Substitutions in a minibinder against an Abi-like family protein

The target was an Abi-like family protein from Hyphomonas, possibly a single domain of it.

Target sequence: MLYDKPPTSGDEQISLLKGRGLVCADEALVRRWLVTVGYYRLSAYWLPYELPPPVGQTRSKTFAPDTPFESIVDIYTFDRQLRLLVTEAIER

Starting binder sequence: SDEFLDRLIDLVEQFLPPEDQAKIREALESGEQAREVLIEALRKFANEKKSEIFEKSVDELDKVFNQ

Computed backbone of the complex, before any changes:
């Protein structure tokens, strides 16, 4: 139960995330990130922003109030760049 | 290498709060415990964001520093 069936398109994915409470002020930006990085990869970075899960469930799948998509992008981008630097250092 | 550290500092300056950046800058200028101060600031960030993924990335960086 860690994964829902993914929506088939970027527009469906945006609708799903907005319905769960994600603030998507710039939908064209959100679409670009979903297409280029991928729904599942980004989802790993938004888990901490979900409300606590109901009893008997592993995820609420509902974002805490005022969660902007940009916060998820920031953590993803920071983590991605850090991991690239570490990988380059290991491969030296 | 100096290039690795320079790039890491550039990254920190993009994302960490100014007070944590200042601590790192001070440690770099003094030449004392700069790596430890950097790791501490990154772990603080991971804890504030409750991001287990980011914390694991910081753990890997720490391993590189101890090689």

All structures and binding outcomes described here were computed, and none was measured.

Trial 1 made the substitutions Leu11→Asn + Gln67→Glu. Leu11, in the binder's first helix, lay against target Phe78, Gln81 and Leu82, while the terminal Gln67 had no lasting contact. The predicted outcome was a large loss of affinity, so the starting design remained the incumbent, the best so far. Asn11 touched only target Leu85, and Glu67 stayed free. A polar amide probably suited this greasy patch poorly, although neither substitution was tried alone.

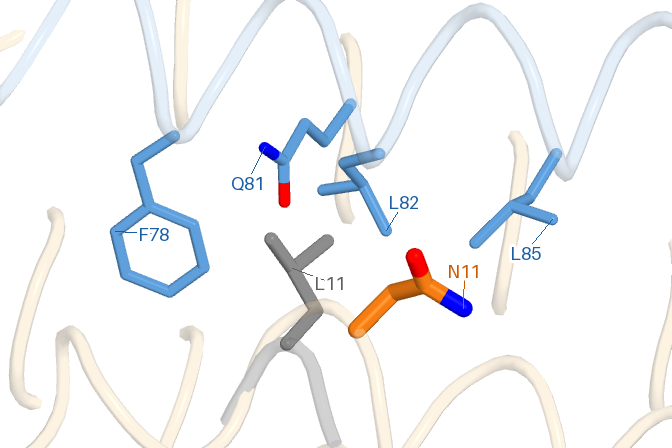
Leu11→Asn beside target Phe78, Gln81, Leu82 and Leu85, with the old side chain gray, the new one orange and target residues blue. Here and below, any dashes link polar atoms that lie close in one sampled model; the discussion ignores those that don't recur across predictions.

Trial 2 tested Leu11→Thr + Phe15→Asn in the first helix, where Leu11 met target Phe78, Gln81 and Leu82, and Phe15 met Thr77 and Phe78. Introducing the pair left predicted affinity about the same, and the incumbent stayed. Thr11 retained target Phe78 and Gln81, Asn15 touched Phe78 and hydrogen-bonded to Gln81, and binder Leu42 picked up target Leu82. Threonine's methyl group and the new hydrogen bond may have offset the lost bulk.

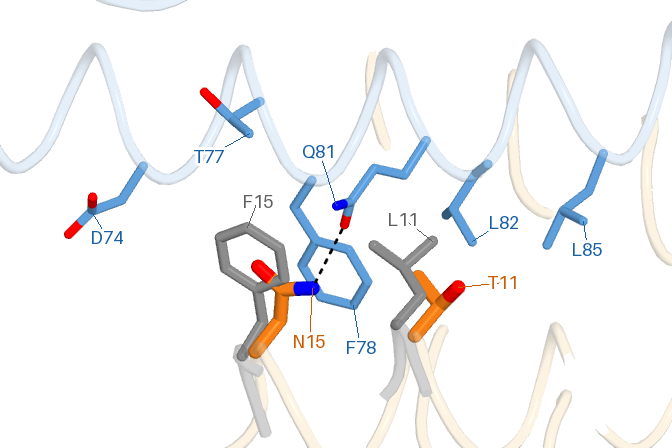
Leu11→Thr + Phe15→Asn near target Thr77, Phe78, Gln81 and Leu82.

Trial 3 was Phe15→Leu + Ile53→Arg. Phe15 had rested on target Thr77 and Phe78, and Ile53, in the fourth helix, on target Tyr45. Following these substitutions, the design was predicted to bind far more weakly. Leu15 kept only target Phe78, while Arg53 still reached target Tyr45 but sat near the positively charged Arg83. Repulsion was possible, but these modest contact changes did not clearly explain so large a loss.

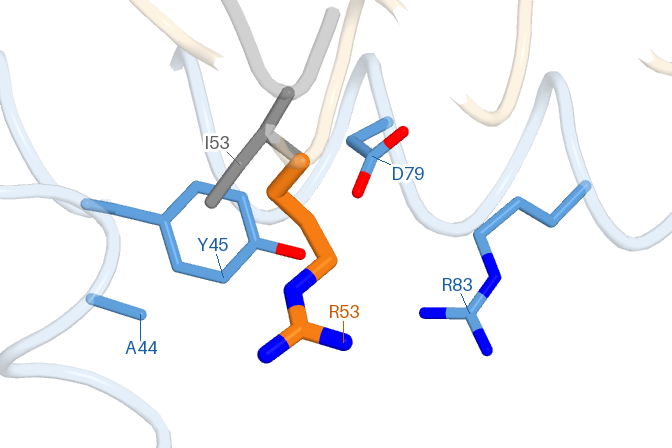
Ile53→Arg with target Ala44, Tyr45, Asp79 and Arg83.

Trial 4 combined Phe15→Leu + Ser57→Val. Phe15 had touched target Thr77 and Phe78, and Ser57, in the fourth helix, had hydrogen-bonded to target Asp79 and leaned on Arg83. The variant greatly reduced modelled binding relative to the incumbent. It could not be placed reliably on the target, so its contacts were unknown. Valine has no hydroxyl to offer the aspartate, which may have contributed.

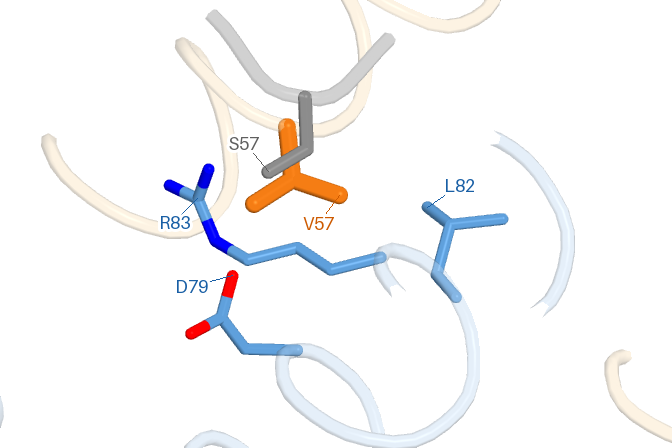
Ser57→Val with target Asp79, Leu82 and Arg83.

Trial 5 introduced Leu8→Phe + Phe54→Lys. Leu8, in the first helix, had contacted target Leu85, and Phe54, in the fourth, had spanned target Phe78, Asp79 and Leu82. Predicted binding moved sharply downward. No dependable bound arrangement emerged. Burying a charge in place of an aromatic ring was a likely cost, and the larger residue at position 8 may have added crowding.

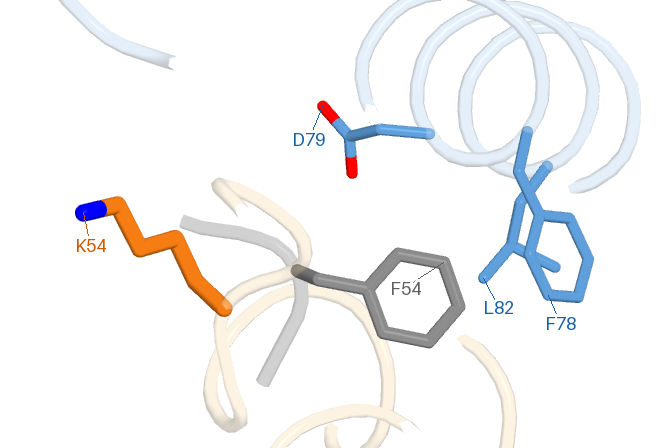
Phe54→Lys, laid onto the earlier design's pose, with target Phe78, Asp79 and Leu82.

Trial 6 tested Phe45→Tyr + Glu52→Pro. Phe45, in the third helix, had lain against target Phe78, and Glu52, early in the fourth, had no stable partner. According to the prediction, the variant bound better, and it became the incumbent with both substitutions. Binder Tyr45 kept target Phe78, Pro52 grazed target Pro48, and binder Leu11 lost target Leu82. These contacts did not explain the gain. Proline may have steadied the start of its helix, while tyrosine preserved the aromatic packing.

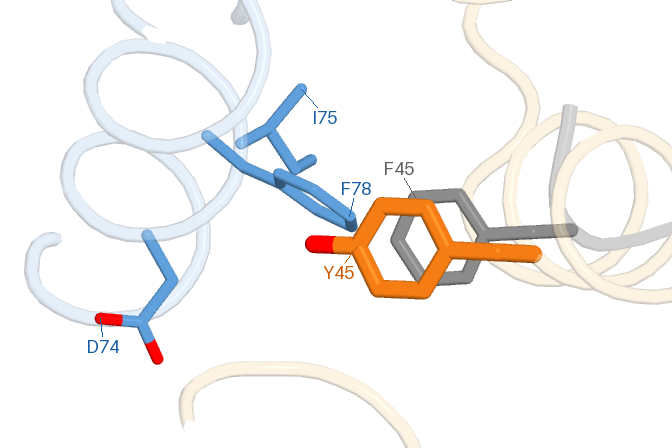
Phe45→Tyr with target Asp74, Ile75 and Phe78.

Trial 7 was Arg7→Tyr + Leu42→Trp. Arg7, in the first helix, had lain along target Leu85 and formed a salt bridge with Glu88, while Leu42, in the third, had touched target Phe78. The computed result was a large drop in affinity. The binder's placement became uncertain. Tyrosine could not supply the salt bridge, and tryptophan may have been too bulky for its site.

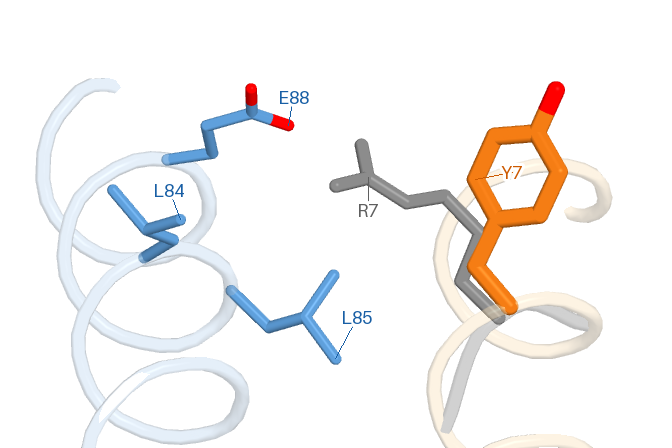
Arg7→Tyr with target Leu84, Leu85 and Glu88.

Trial 8 made Tyr45→Ser + Pro52→Gly, at binder positions that had pressed on target Phe78 and brushed Pro48, respectively. Introducing them lowered predicted affinity greatly. Neither new residue held a contact. Binder Leu16 lost target Phe78 and binder Phe54 lost target Asp79, although other contacts formed, including binder Val12 with target Phe78. Removing the ring and loosening the backbone plausibly unsettled the packing.

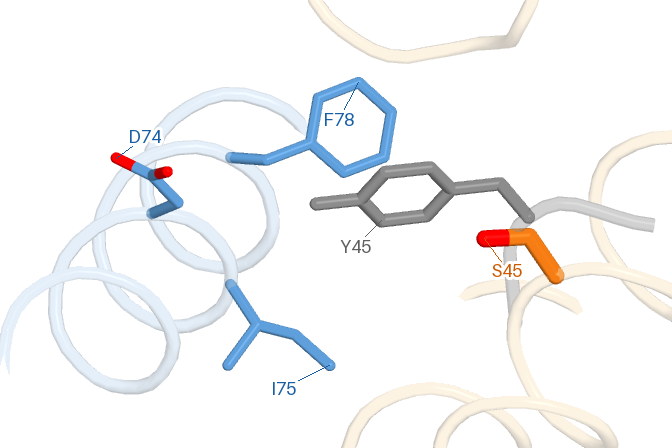
Binder Tyr45→Ser with target Asp74, Ile75 and Phe78.

Trial 9 combined Lys50→Tyr + Val64→Leu. Lys50, in a loop, had skimmed target Pro48, and Val64, in the fourth helix, had sat against target Ala89 and Ile90. After the change, the design was expected to bind more weakly. Tyr50 only grazed target Pro48 and Tyr49, and Leu64 made just faint contact with valine's former partners. New packing around target Ile75 evidently did not compensate. The compact valine may have fitted this end of the interface better.

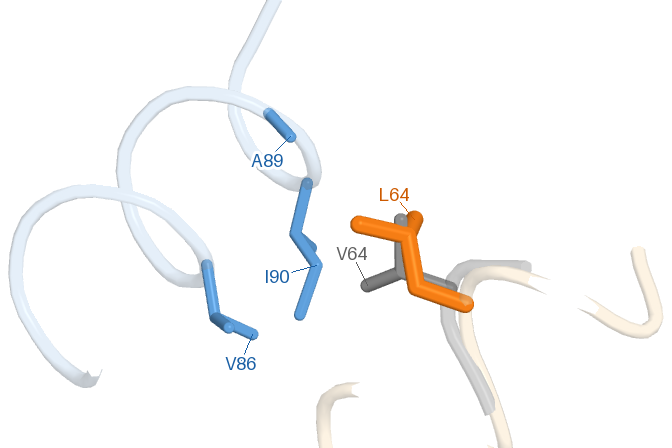
Val64→Leu with target Val86, Ala89 and Ile90.

Trial 10 tested Phe4→Arg + Leu61→Phe. Phe4, in the first helix, had covered target Leu85 and Ala89, and Leu61, in the fourth, had met target Val86. The variant did essentially nothing to modelled binding and was not carried forward. Arg4 kept only target Leu85, whereas Phe61 reached Leu82 as well as Val86. Extra packing at one position may have balanced a loss at the other.

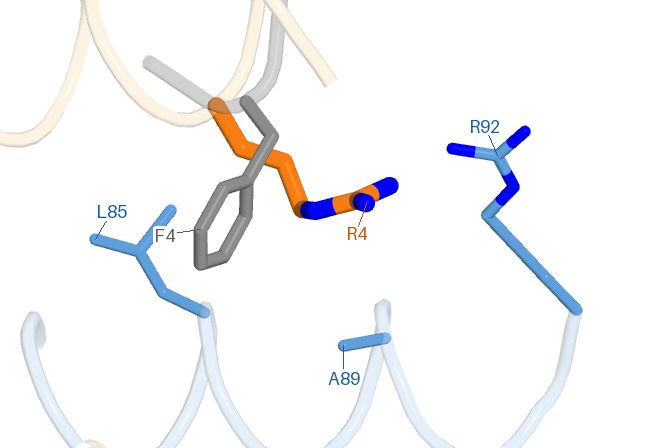
Phe4→Arg with target Leu85, Ala89 and Arg92.

Trial 11 introduced Tyr45→Gln + Leu61→Glu, replacing binder residues that had touched target Phe78 and Val86, respectively. The direction of predicted binding was steeply downward. No trustworthy complex was obtained. Both substitutions put polar groups where hydrophobic surfaces had met, and shedding their water would probably have been costly, especially for the charged glutamate.

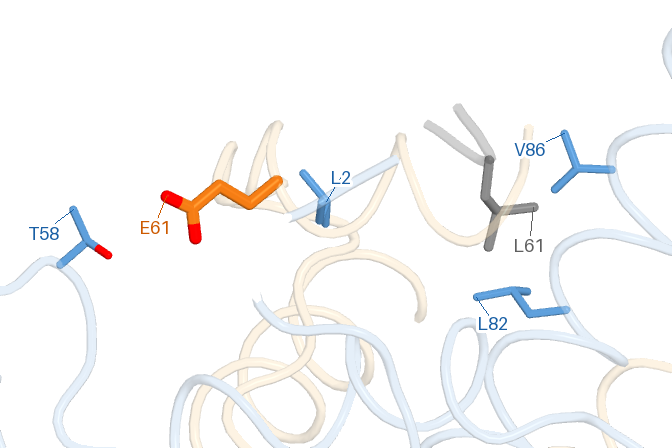
Leu61→Glu, laid onto the earlier design's pose, with target Leu2, Thr58, Leu82 and Val86.

Trial 12 was Leu42→Phe + Val58→Arg. Leu42 had contacted target Phe78, and Val58, in the fourth helix, had just reached target Leu82. By the prediction, the variant bound far worse than the incumbent. Phe42 touched both of those target residues, but Arg58 had no steady partner. Binder Leu8, Leu16 and Ile53 lost target Leu85, Phe78 and Ala44, respectively, though a salt bridge appeared between binder Glu3 and target Arg92. The larger side chains may have shifted the binder's helices.

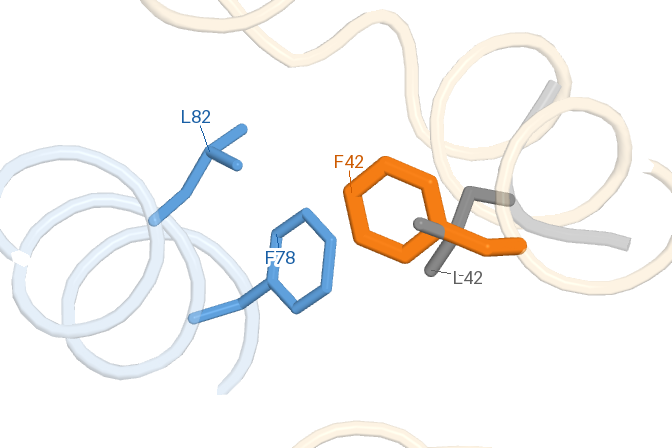
Leu42→Phe with target Phe78 and Leu82.

Trial 13 made Ile53→Tyr + Ser57→Glu. Ile53 had rested on target Ala44 and Tyr45, while Ser57 had hydrogen-bonded to target Asp79 and touched Leu82 and Arg83. The predicted outcome was a severe loss of affinity. The binding geometry was unresolved. Glutamate would have brought extra bulk and a negative charge next to the aspartate, a plausible cause, though the tyrosine could also have mattered.

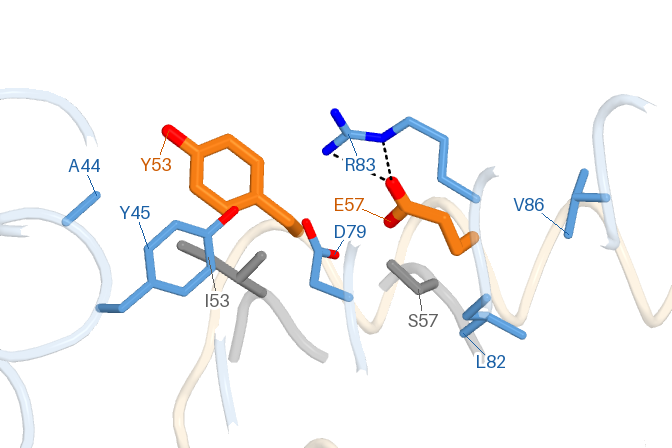
Ile53→Tyr + Ser57→Glu with target Ala44, Tyr45, Asp79, Leu82 and Arg83.

Trial 14 combined Phe15→Asn + Ile53→Lys. In the incumbent, Phe15 touched target Asp74, Thr77 and Phe78, and Ile53 touched target Ala44 and Tyr45. Introducing the pair raised predicted affinity, and the variant became the incumbent. Asn15 kept target Phe78, Lys53 kept both of isoleucine's partners, and binder Leu11 regained target Leu82. Lys53 also lay near target Arg83, so like charge alone was unlikely to explain trial 3. Both positions may accept polar side chains that still pack, but the gain could not be assigned to either.

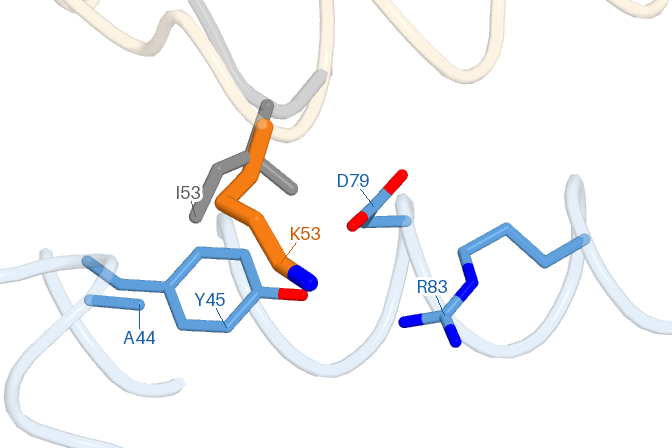
Ile53→Lys with target Ala44, Tyr45, Asp79 and Arg83.

Trial 15 tested Leu11→Trp + Pro52→Asn. Leu11 had nestled among target Phe78, Gln81 and Leu82, and Pro52 had lightly touched target Pro48. With these substitutions, the design was predicted to bind much more weakly. It had no well-defined position on the target. Tryptophan probably overfilled a site that had accommodated leucine and threonine, and losing the proline may have added to the cost.

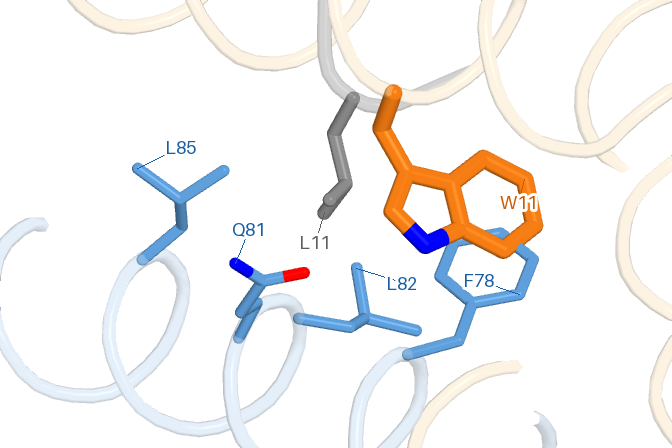
Leu11→Trp, laid onto the earlier design's pose, with target Phe78, Gln81, Leu82 and Leu85.

Trial 16 was Glu36→Lys + Lys53→Pro. Glu36, in the third helix, had no persistent target contact, and Lys53 had lain on target Ala44 and Tyr45, close to Arg83. The variant reduced computed binding relative to the incumbent. Lys36 remained free, and Pro53 kept the packing without the like-charge pairing, but the backbone hydrogen bond between binder Lys49 and target Tyr49 disappeared. A second consecutive proline may have distorted the nearby backbone.

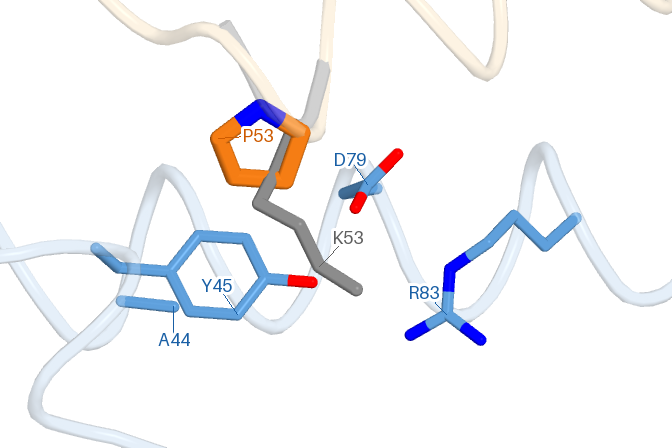
Lys53→Pro with target Ala44, Tyr45, Asp79 and Arg83.

Trial 17 introduced Phe54→Lys + Ser57→Ile. Phe54 had covered target Phe78, Asp79 and Leu82, and Ser57 had hydrogen-bonded to that aspartate while touching target Leu82 and Arg83. Predicted binding fell steeply. Lys54 held no contact, and Ile57 kept only target Leu82. Binder residues 50 to 52 gained packing, while Leu8, Leu16 and Lys53 lost some. Removing the ring and the hydroxyl together probably left the middle of the interface poorly anchored.

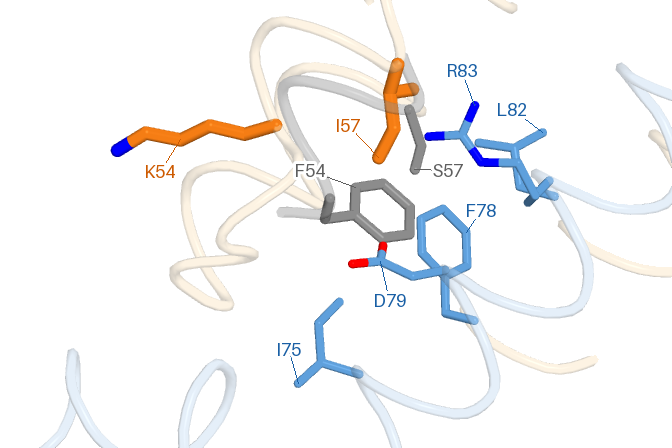
Phe54→Lys + Ser57→Ile with target Ile75, Phe78, Asp79, Leu82 and Arg83.

The best design overall came from trial 14 and carried Phe15→Asn + Phe45→Tyr + Glu52→Pro + Ile53→Lys. It was predicted to bind better than the starting design, and its interface was modelled with confidence.

Final binder sequence: SDEFLDRLIDLVEQNLPPEDQAKIREALESGEQAREVLIEALRKYANEKKSPKFEKSVDELDKVFNQ

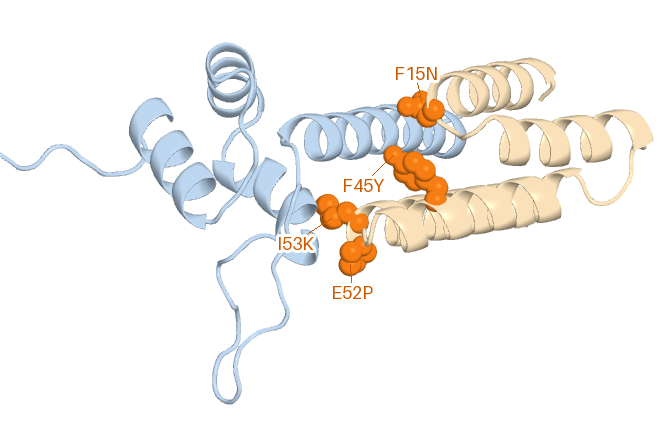
The whole final complex, with the target pale blue, the binder pale orange and side chains that differ from the start as orange spheres.

Taken together, the predictions favored a binder that covered the target's hydrophobic stripe from Phe78 to Ile90. Binder Leu11, Leu16, Leu42, Tyr45 and Phe54 surrounded target Phe78, binder Phe4 and Leu8 covered target Leu85, and binder Leu61 and Val64 met target Val86 and Ile90. The preferred designs had aromatic rings at positions 45 and 54, leucine at 11 and 42, a hydrophobic residue at 61 and a compact one at 64. They also kept polar links from the small Ser57 to target Asp79 and from Arg7 to target Glu88, and the best had a backbone hydrogen bond between Lys49 and target Tyr49.

The predictions also favored Asn15, Pro52 and Lys53 in the binder, and tolerated Thr11, Arg4 and Phe61 in the pairs tried. They disfavored designs with extra bulk at positions 8, 11 or 42, asparagine at 11, leucine at 15, no ring at 45, proline, arginine or tyrosine at 53, a charge at 54, 58 or 61, or any tested replacement of Ser57. Because every trial changed two residues, each preference for a single position remained an inference.